# Editing a minibinder against a SnoaL-like protein

The target is a SnoaL-like protein from Pleomorphomonadaceae.

Target sequence: MIDLDPETEIEALIETYAGGFDDHDGEAVTACFAYPAVIWQFGIGHVFADADEMAENIAALLKVHEEAGIVLSSFEIVTLAVSGTAALATVEWEQEDDEGVVLMDFTCHYALIRQGDRWRIASVVNVEEDDDGEDED

Starting binder sequence: SEEEEEEEEERFKREIMKLIEFVKGRIEERLEEAENEGESEREIERLEELKRLVEDIEERVKSGGDSLYKLRKEVQKVLMRLMYD

Co-folded model of the target and the binder:
């Protein structure tokens, strides 16, 4: 059994999460969450009571990746604060097509909790950007 | 170089247009489902607003007046709202 520090363990979790999307491995992605999980987008909390509900969400998202041509998700952990069995991470994402064009980029705030000997994502808060593109007269 | 920038910009524009066409198709499918299933007026209005937004973005990509990066971000936002809003 390898005894890693929490920061290294959390980075490995996010690598597994990103790799799950890249490999279209919905089970790997779904396993990264603690349940119930909540994903916040546009001020709305979407609750997933268990892995089956999350798997439906992930399958839909993977289909979007396939149709939009997203083949690689890359990340950078900008901040990470660990306190016992809880952690908060801010992660910046870029998603590319097979020509290296960044099709999507976004920032997420993750709340993470340690369950047993594994860290899991308990919530995702998607950052709403107030850039010029939101000027909708 | 200038030639490389023009080629990269034209490629980026094509990829944005592909994403727009995908998003428009998904919105139309959702509108047909919502109307056939008798979903609320609020859901139909939400979908129609998303459609207007993506159509506006498409026009702005074609006219070339705005930053392609910003327009890509706007398309991304419509897709995320369609999925999660």
């Amino acid at each position: 059994m390898i005894d890693l520090d929490p920061e290294t363990e959390i980075e490995a979790l996010i690598e597994t999460y990103a790799g799950g999307f890249d490999d279209h491995d919905g089970e790997a992605v779904t396993a990264c969450f603690a349940y119930p999980a909540v994903i916040w987008q546009f001020g709305i909390g979407h609750v997933f009571a268990d892995a089956d509900e999350m798997a439906e969400n992930i399958a839909a998202l993977l289909k979007v990746h396939e149709e939009a041509g997203i083949v690689l998700s890359s990340f950078e952990i900008v901040t990470l604060a660990v306190s016992g069995t809880a952690a908060l991470a801010t992660v910046e994402w870029e998603q590319e097509d097979d020509e290296g064009v960044v099709l999507m980029d976004f920032t997420c705030h993750y709340a993470l909790i340690r369950q047993g000997d594994r860290w899991r994502i308990a919530s995702v808060v998607n950052v709403e950007e107030d850039d010029d593109g939101e000027d909708e007269d | 170089s200038e030639e490389e920038e023009e080629e990269e910009e034209e490629r980026f524009k094509r990829e944005i247009m592909k994403l727009i066409e995908f998003v428009k198709g998904r919105i139309e499918e959702r509108l047909e489902e919502a109307e056939n299933e008798g979903e609320s007026e609020r859901e139909i209005e939400r979908l129609e607003e998303l459609k207007r937004l993506v159509e506006d973005i498409e026009e702005r990509v074609k006219s070339g007046g705005d930053s392609l990066y910003k327009l890509r971000k706007e398309v991304q936002k419509v897709l995320m709202r369609l999925m999660y809003d």

All structures and binding effects described here come from prediction, and none has been measured.

## The binder's helices and the target's Phe42 patch

What happens with E15N+L53R+M80Y, one edit in each binder helix?

Prediction: The variant scores about level with the starting design, which remains the parent. Binder Asn15 removes a negative charge near the target's Asp97 and Glu99, but only grazes Val101 and Leu103. Binder Tyr80 keeps methionine's contacts with target Gln41 and Phe42 and adds Met104, while position 53 makes no lasting contact either way. The edits may each matter little, or may offset one another.

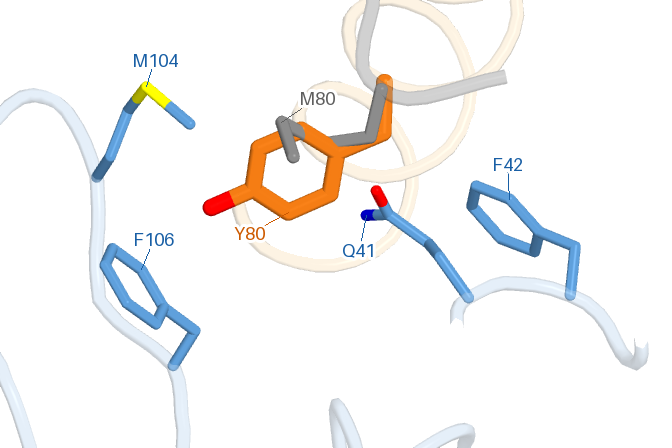
M80Y beside target Gln41, Phe42, Met104 and Phe106, with the old side chain gray, the new one orange and target residues blue. Dashes in these pictures mark polar contacts in a single prediction; only those that persist from model to model count as bonds in the text.

How does V75A+K77Y, in helix 3, compare?

Prediction: Computed binding goes up, and this variant becomes the parent. Binder Tyr77 lies against target Phe42, as lysine did, and an aromatic ring plausibly suits that neighbor better. Position 75 has no stable target contact before or after. The pose also shifts: binder Lys18 gains salt bridges to target Asp97 and Glu99, while binder Arg11 loses its bridge to Glu99. Neither edit can be credited separately.

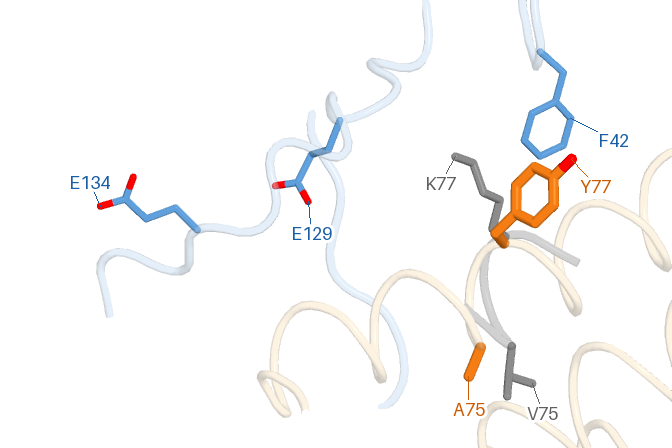
K77Y and V75A, with target Phe42, Glu129 and Glu134.

What does M80F do on its own in helix 3?

Prediction: The calculation strongly favors it, and it is carried forward. In the parent, binder Met80 touches target Phe42 and Met104. Phe80 instead spreads across Gln41, Phe42, Ile44 and His46, and elsewhere binder Lys18 gains packing on target Val101 and Leu103. A broad, rigid ring probably fills this surface better than a flexible methionine. Tyrosine brought no net gain here, but it carries a hydroxyl and came with other edits on a different parent.

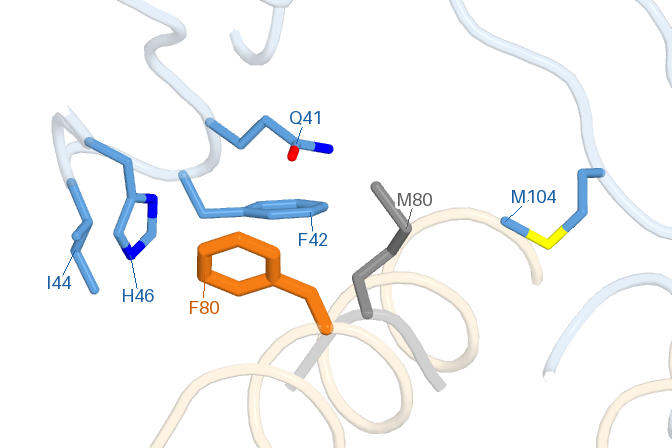
M80F, with target Gln41, Phe42, Ile44, His46 and Met104.

## Helices 1 and 3 along the target's Asp97–Asp105 stretch

Where does R11Q+K18E, in helix 1, leave the design?

Prediction: It scores far below the parent and is dropped. No reliable pose emerges, so only the old contacts offer clues. Binder Arg11 has no persistent partner in the parent, whereas Lys18 forms salt bridges with target Asp97 and Glu99. Putting glutamate beside those two acids probably turns attraction into repulsion, although both edits remove a positive charge and neither is tested alone.

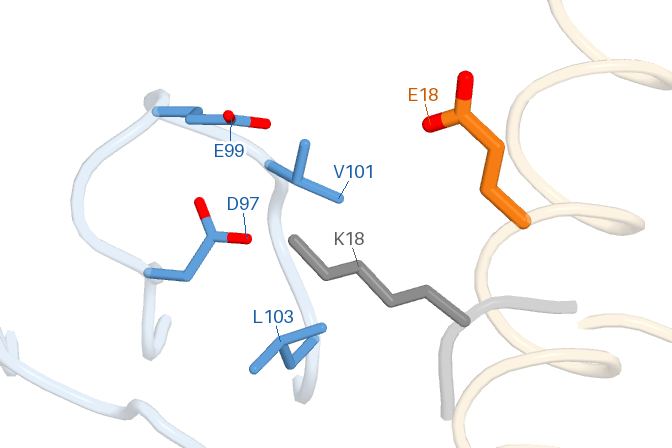
K18E, with target Asp97, Glu99, Val101 and Leu103.

What follows from F80M+Y84N, in helix 3 and the tail beyond it?

Prediction: Computed binding goes down, so the parent stays. In a shifted pose, binder Met80 contacts target Phe42, Met104 and Phe106, giving up the ring's contacts with Gln41, Ile44 and His46. Binder Asn84 trades tyrosine's packing on His46 and hydrogen bond to Asn57 for a hydrogen bond to Gln41 and contact with Phe42. Undoing the favorable M80F edit could account for the decline, which leaves the effect of Y84N unresolved.

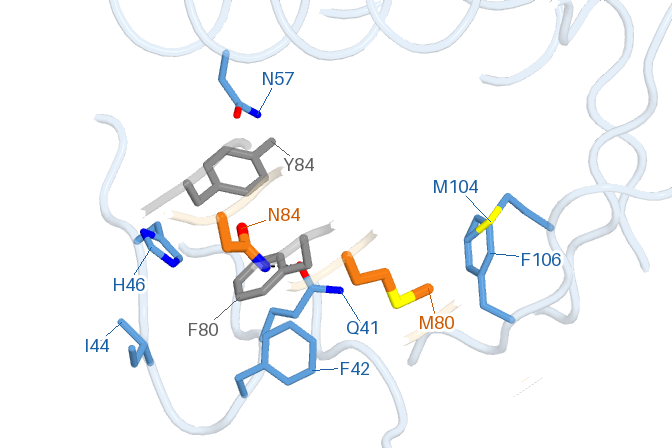
F80M and Y84N, with target Gln41, Phe42, Ile44, His46, Asn57, Met104 and Phe106.

How does L19F+L82Y, in helices 1 and 3, fare?

Prediction: The pair is heavily disfavored by the calculation and is not kept. The binder can no longer be placed with confidence. In the parent, binder Leu19 rests on target Met104, while Leu82 has no regular target contact. The larger rings might crowd the interface or disturb packing between the binder's own helices.

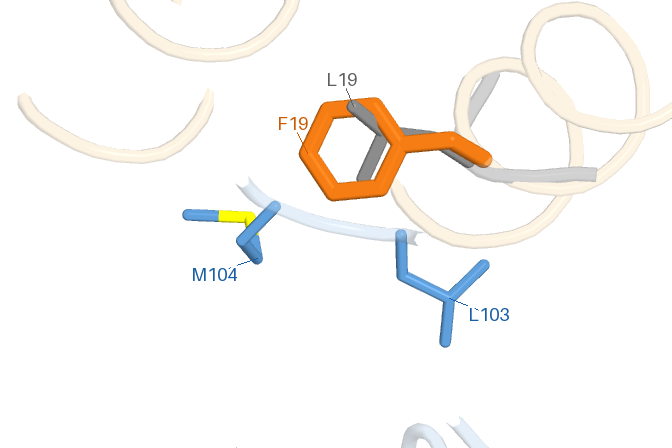
L19F overlaid on the parent's pose, with target Leu103 and Met104.

What is the effect of R72K+Y77V in helix 3?

Prediction: This variant scores below the parent, which is retained. Binder Lys72 preserves arginine's salt bridge to target Asp105 and adds a hydrogen bond to the Val102 backbone, but no longer packs against Asp105. Binder Val77 still touches target Phe42, with a smaller side chain than tyrosine. Binder Gln76 also moves its backbone-directed hydrogen bond from target Asp105 to Leu103. Keeping the charge and hydrophobic character may not be enough when the shapes change.

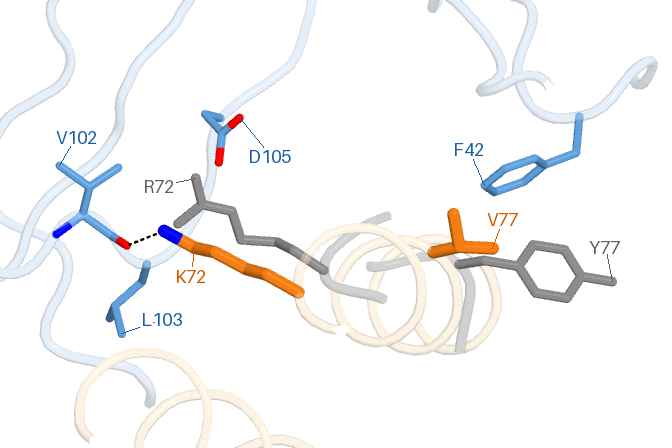
R72K and Y77V, with target Phe42, Val102, Leu103 and Asp105.

What comes of E15H+F22A+Y84N, in helix 1 and the tail?

Prediction: The calculation favors the combination, making it the new parent. Binder His15 hydrogen-bonds to target Asp97 and Glu99, which glutamate was poorly suited to do. Binder Ala22 keeps phenylalanine's contacts with target Glu67 and Ala68 but loses Val64. Binder Asn84 retains tyrosine's contacts with target His46 and Asn57, adding packing on Ile39 and hydrogen bonds that involve backbone atoms with His46 and Asn57.

The pose shifts too. Binder Lys18 loses its salt bridges, while binder Arg11 pairs with target Glu99 and binder Glu29 with target Lys63. Smaller side chains at 22 and 84 may let the binder settle differently, but the gain belongs to all three edits together.

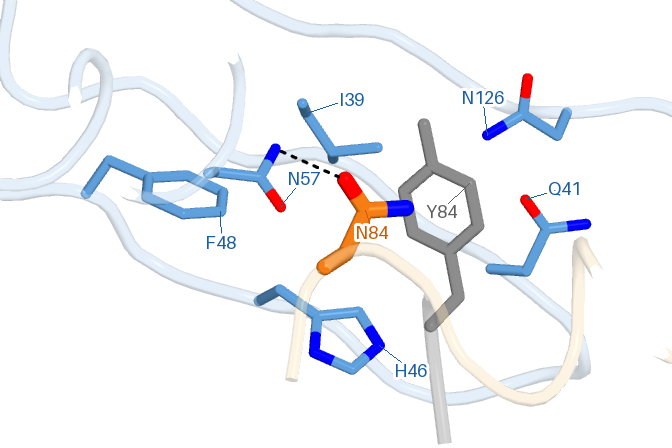
Y84N, with the earlier binder overlaid on the new pose, beside target Ile39, Gln41, His46, Phe48, Asn57 and Asn126.

## The binder's tail and the middle of the interface

What does M83R do in the tail?

Prediction: Computed binding falls sharply, and the edit is discarded. Binder Met83 lies on target Ala60 and Leu61, whereas arginine keeps only Leu61. Neighboring binder Asn84 also loses its packing on target Ile39 and its hydrogen bonds to Asn57. A charged group on this nonpolar patch appears to unseat the tail.

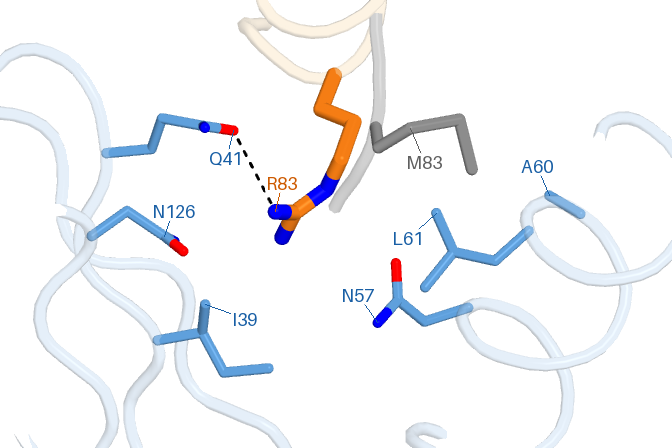
M83R, with target Ile39, Gln41, Asn57, Ala60, Leu61 and Asn126.

How does the helix 1 edit L19I turn out?

Prediction: It scores well below the parent, with no dependable pose, and is left behind. Binder Leu19 contacts target Met104. Isoleucine is the same size and similarly hydrophobic, but it branches closer to the backbone and is less comfortable in a helix. The position seems to need leucine's particular shape, though one lost contact hardly explains so large an effect.

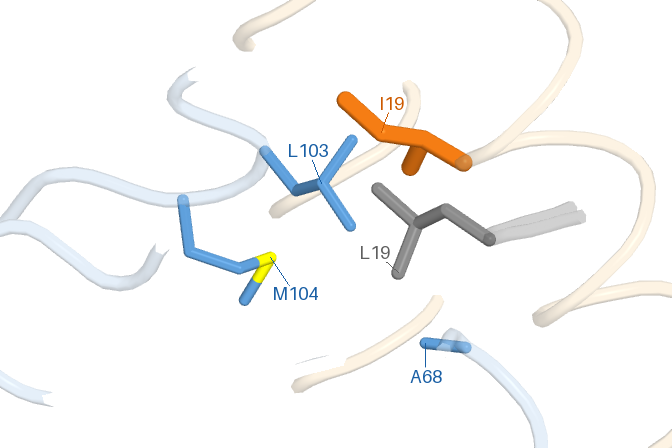
L19I, with target Ala68, Leu103 and Met104.

What about F80I+R81Q in helix 3?

Prediction: The variant is disfavored by the calculation, so the parent stands. Binder Phe80 now spans target Gln41, Phe42, Met104 and Phe106. Ile80 keeps the first two and gains a hydrogen bond to Gln41 through its backbone, but reaches neither Met104 nor Phe106. Binder Gln81 touches Phe42 as arginine did. Reduced coverage at 80 is a likely cost, although the lost charge at 81 may contribute.

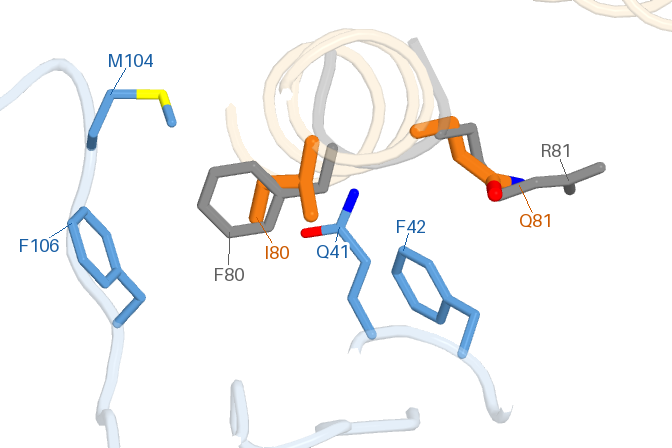
F80I and R81Q, with target Gln41, Phe42, Met104 and Phe106.

Where does K73Y+M83L, in helix 3 and the tail, land?

Prediction: It scores far below the parent and is set aside, without a trustworthy pose. In the parent, binder Lys73 hydrogen-bonds to the target's Asp105 backbone and forms salt bridges with Asp105 and Glu129. Tyrosine cannot supply that charge. Binder Leu83 stays nonpolar but may fit target Ala60 and Leu61 differently from methionine, so either edit could be responsible.

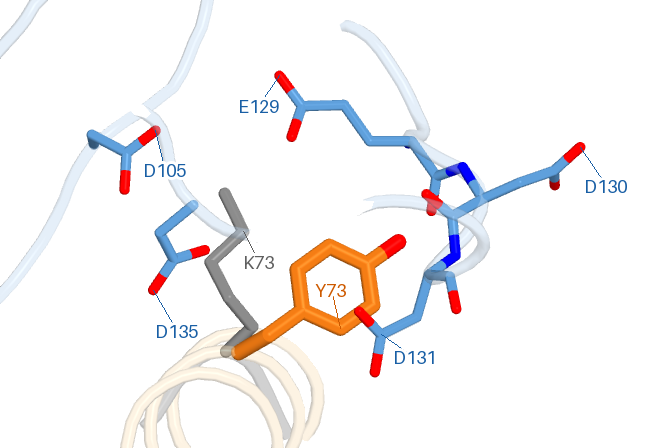
K73Y overlaid on the parent's pose, with target Asp105, Glu129, Asp130, Asp131 and Asp135.

How does F80H+R81Y, in helix 3, compare with the parent?

Prediction: Computed binding declines, and neither edit is kept. Binder His80 still contacts target Gln41, Met104 and Phe106 and hydrogen-bonds to Gln41, but loses Phe42. Binder Tyr81 takes over arginine's contact with Phe42, and binder Asn84 loses a hydrogen bond to target Asn57. A smaller, polar ring probably suits this largely hydrophobic patch less well, though the edit at 81 clouds the comparison.

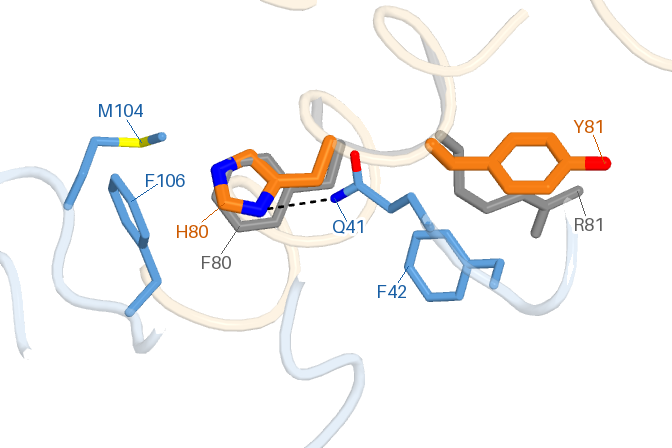
F80H and R81Y, with target Gln41, Phe42, Met104 and Phe106.

What happens with L79E in helix 3?

Prediction: The calculation strongly disfavors it, and the parent is unchanged. The variant has no well-defined pose. In the parent, binder Leu79 touches both target Val64 and Met104, linking a helix to a strand. Glutamate would put a charge against these nonpolar side chains, probably shedding water without gaining a partner.

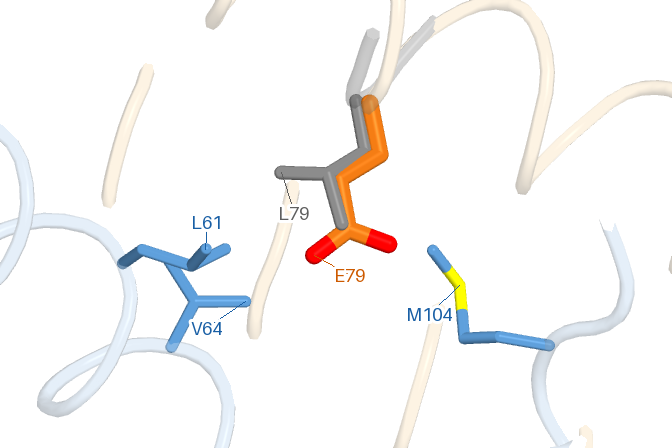
L79E overlaid on the parent's pose, with target Leu61, Val64 and Met104.

## The rim of the interface

What does K70E+R72H do in helix 3?

Prediction: Computed binding drops steeply and the pose becomes uncertain, so the variant is passed over. In the parent, binder Lys70 only brushes target Asp131. Binder Arg72 does more, hydrogen-bonding to the target's Leu103 backbone, packing on Leu103 and Met104, and forming a salt bridge with Asp105. Shorter, mostly neutral histidine is unlikely to replace all that, and Glu70 adds negative charge near the target's acidic tail.

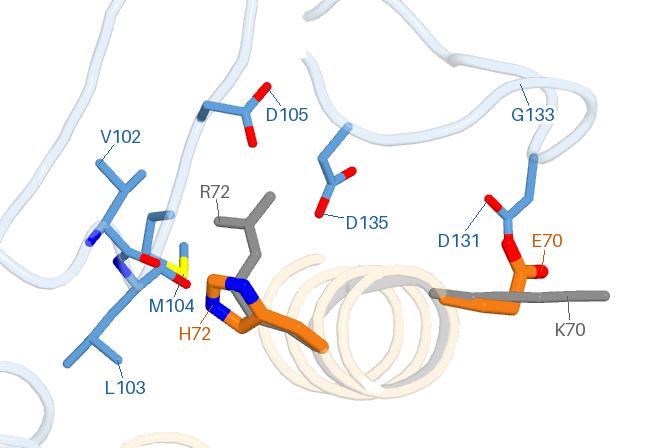
R72H and K70E overlaid on the parent's pose, with target Val102, Leu103, Met104, Asp105, Asp131, Gly133 and Asp135.

How does R11F+E29R, in helix 1, fare?

Prediction: It scores above the parent and takes its place. Binder Phe11 gives up arginine's salt bridge and hydrogen bond to target Glu99, and lies against Glu99 and Val101 instead. Binder Arg29 exchanges glutamate's bridge to target Lys63 for one to Glu67, while packing along Lys63. Binder Asn84 also gains a hydrogen bond to target Gln41. Added packing may outweigh an exposed salt bridge, but the two edits are not separated.

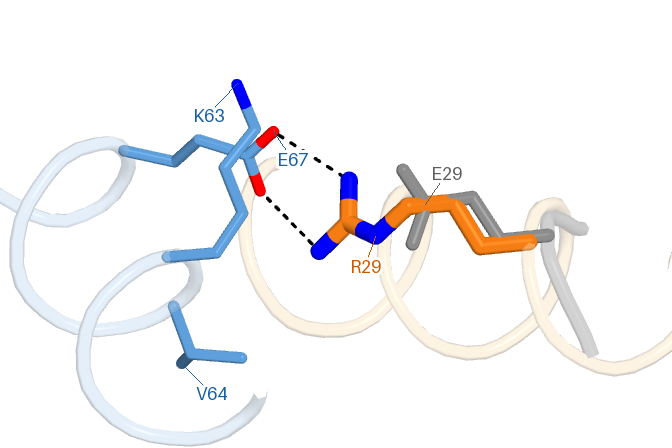
E29R, with target Lys63, Val64 and Glu67.

What results from A22Y+R26K+K73W, in helices 1 and 3?

Prediction: The set is strongly disfavored by the calculation, yields no convincing pose and is not carried forward. In the parent, binder Ala22 sits against target Val64, Glu67 and Ala68, and binder Arg26 against Val64. Tyrosine might crowd this arrangement, although phenylalanine fitted at 22 in earlier poses. Binder Trp73 cannot keep lysine's salt bridge to target Asp105, echoing K73Y, but again other edits accompany it.

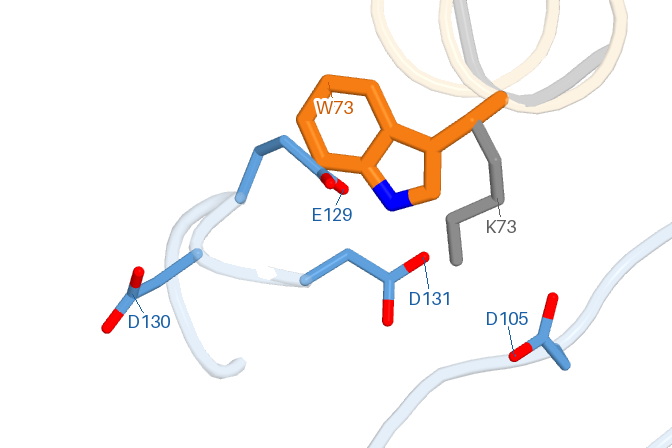
K73W overlaid on the parent's pose, with target Asp105, Glu129, Asp130 and Asp131.

What is the outcome of L19F+E37A in helix 1?

Prediction: Computed binding goes down by a wide margin, and the parent stays. Binder Leu19 only skims target Ala68, Leu103 and Met104, whereas Phe19 packs against Ala68 and Met104. However, binder Lys18, Ala22 and Arg29 lose packing on target Ala68, Glu67 and Lys63, respectively. Position 37 has no sustained target contact either way. The ring may nudge helix 1 out of place, consistent with a need for leucine's shape at 19.

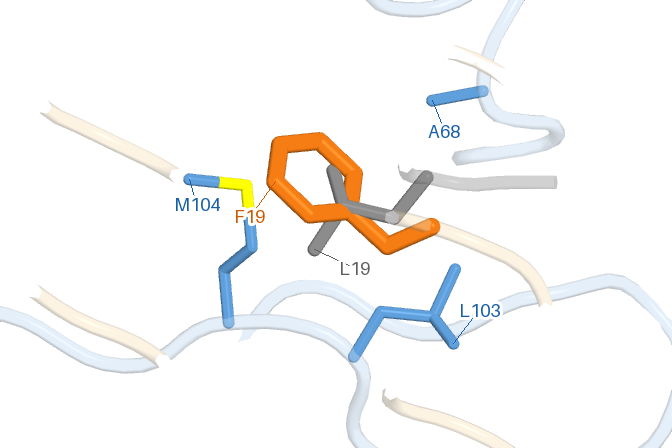
L19F, with target Ala68, Leu103 and Met104.

## What the target wants from a binder

The best design carries R11F+E15H+F22A+E29R+V75A+K77Y+M80F+Y84N. It scores far above the starting design, and its interface is predicted with confidence.

Final binder sequence: SEEEEEEEEEFFKRHIMKLIEAVKGRIERRLEEAENEGESEREIERLEELKRLVEDIEERVKSGGDSLYKLRKEAQYVLFRLMND

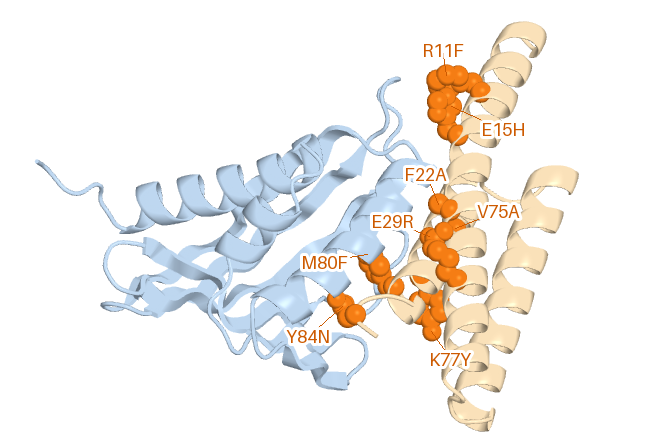
The whole final complex, with the target pale blue, the binder pale orange and side chains that differ from the start as orange spheres.

The predictions favor a nonpolar center. Single edits give the clearest support: binder Phe80 against target Phe42, Met104 and Phe106; Leu79 against Val64 and Met104; Met83 against Ala60 and Leu61; and Leu19 near Met104.

Around that center, they favor positive charges and hydrogen-bond donors facing the target's acids: binder Arg72 and Lys73 at Asp105, His15 at Asp97 and Glu99, and Arg29 at Glu67. Binder Phe11 and Tyr77 add aromatic packing on target Val101 and Phe42, small Ala22 fits against the target's Val64–Ala68 helix, and Asn84 hydrogen-bonds to target Gln41, His46 and Asn57. These preferences are less certain because they come from combined edits.

The predictions argue against charges at binder positions 79 and 83, and against reshaping Leu19. More tentatively, they disfavor smaller or polar replacements for Phe80, aromatic rings in place of Lys73, and new acids facing the target's own.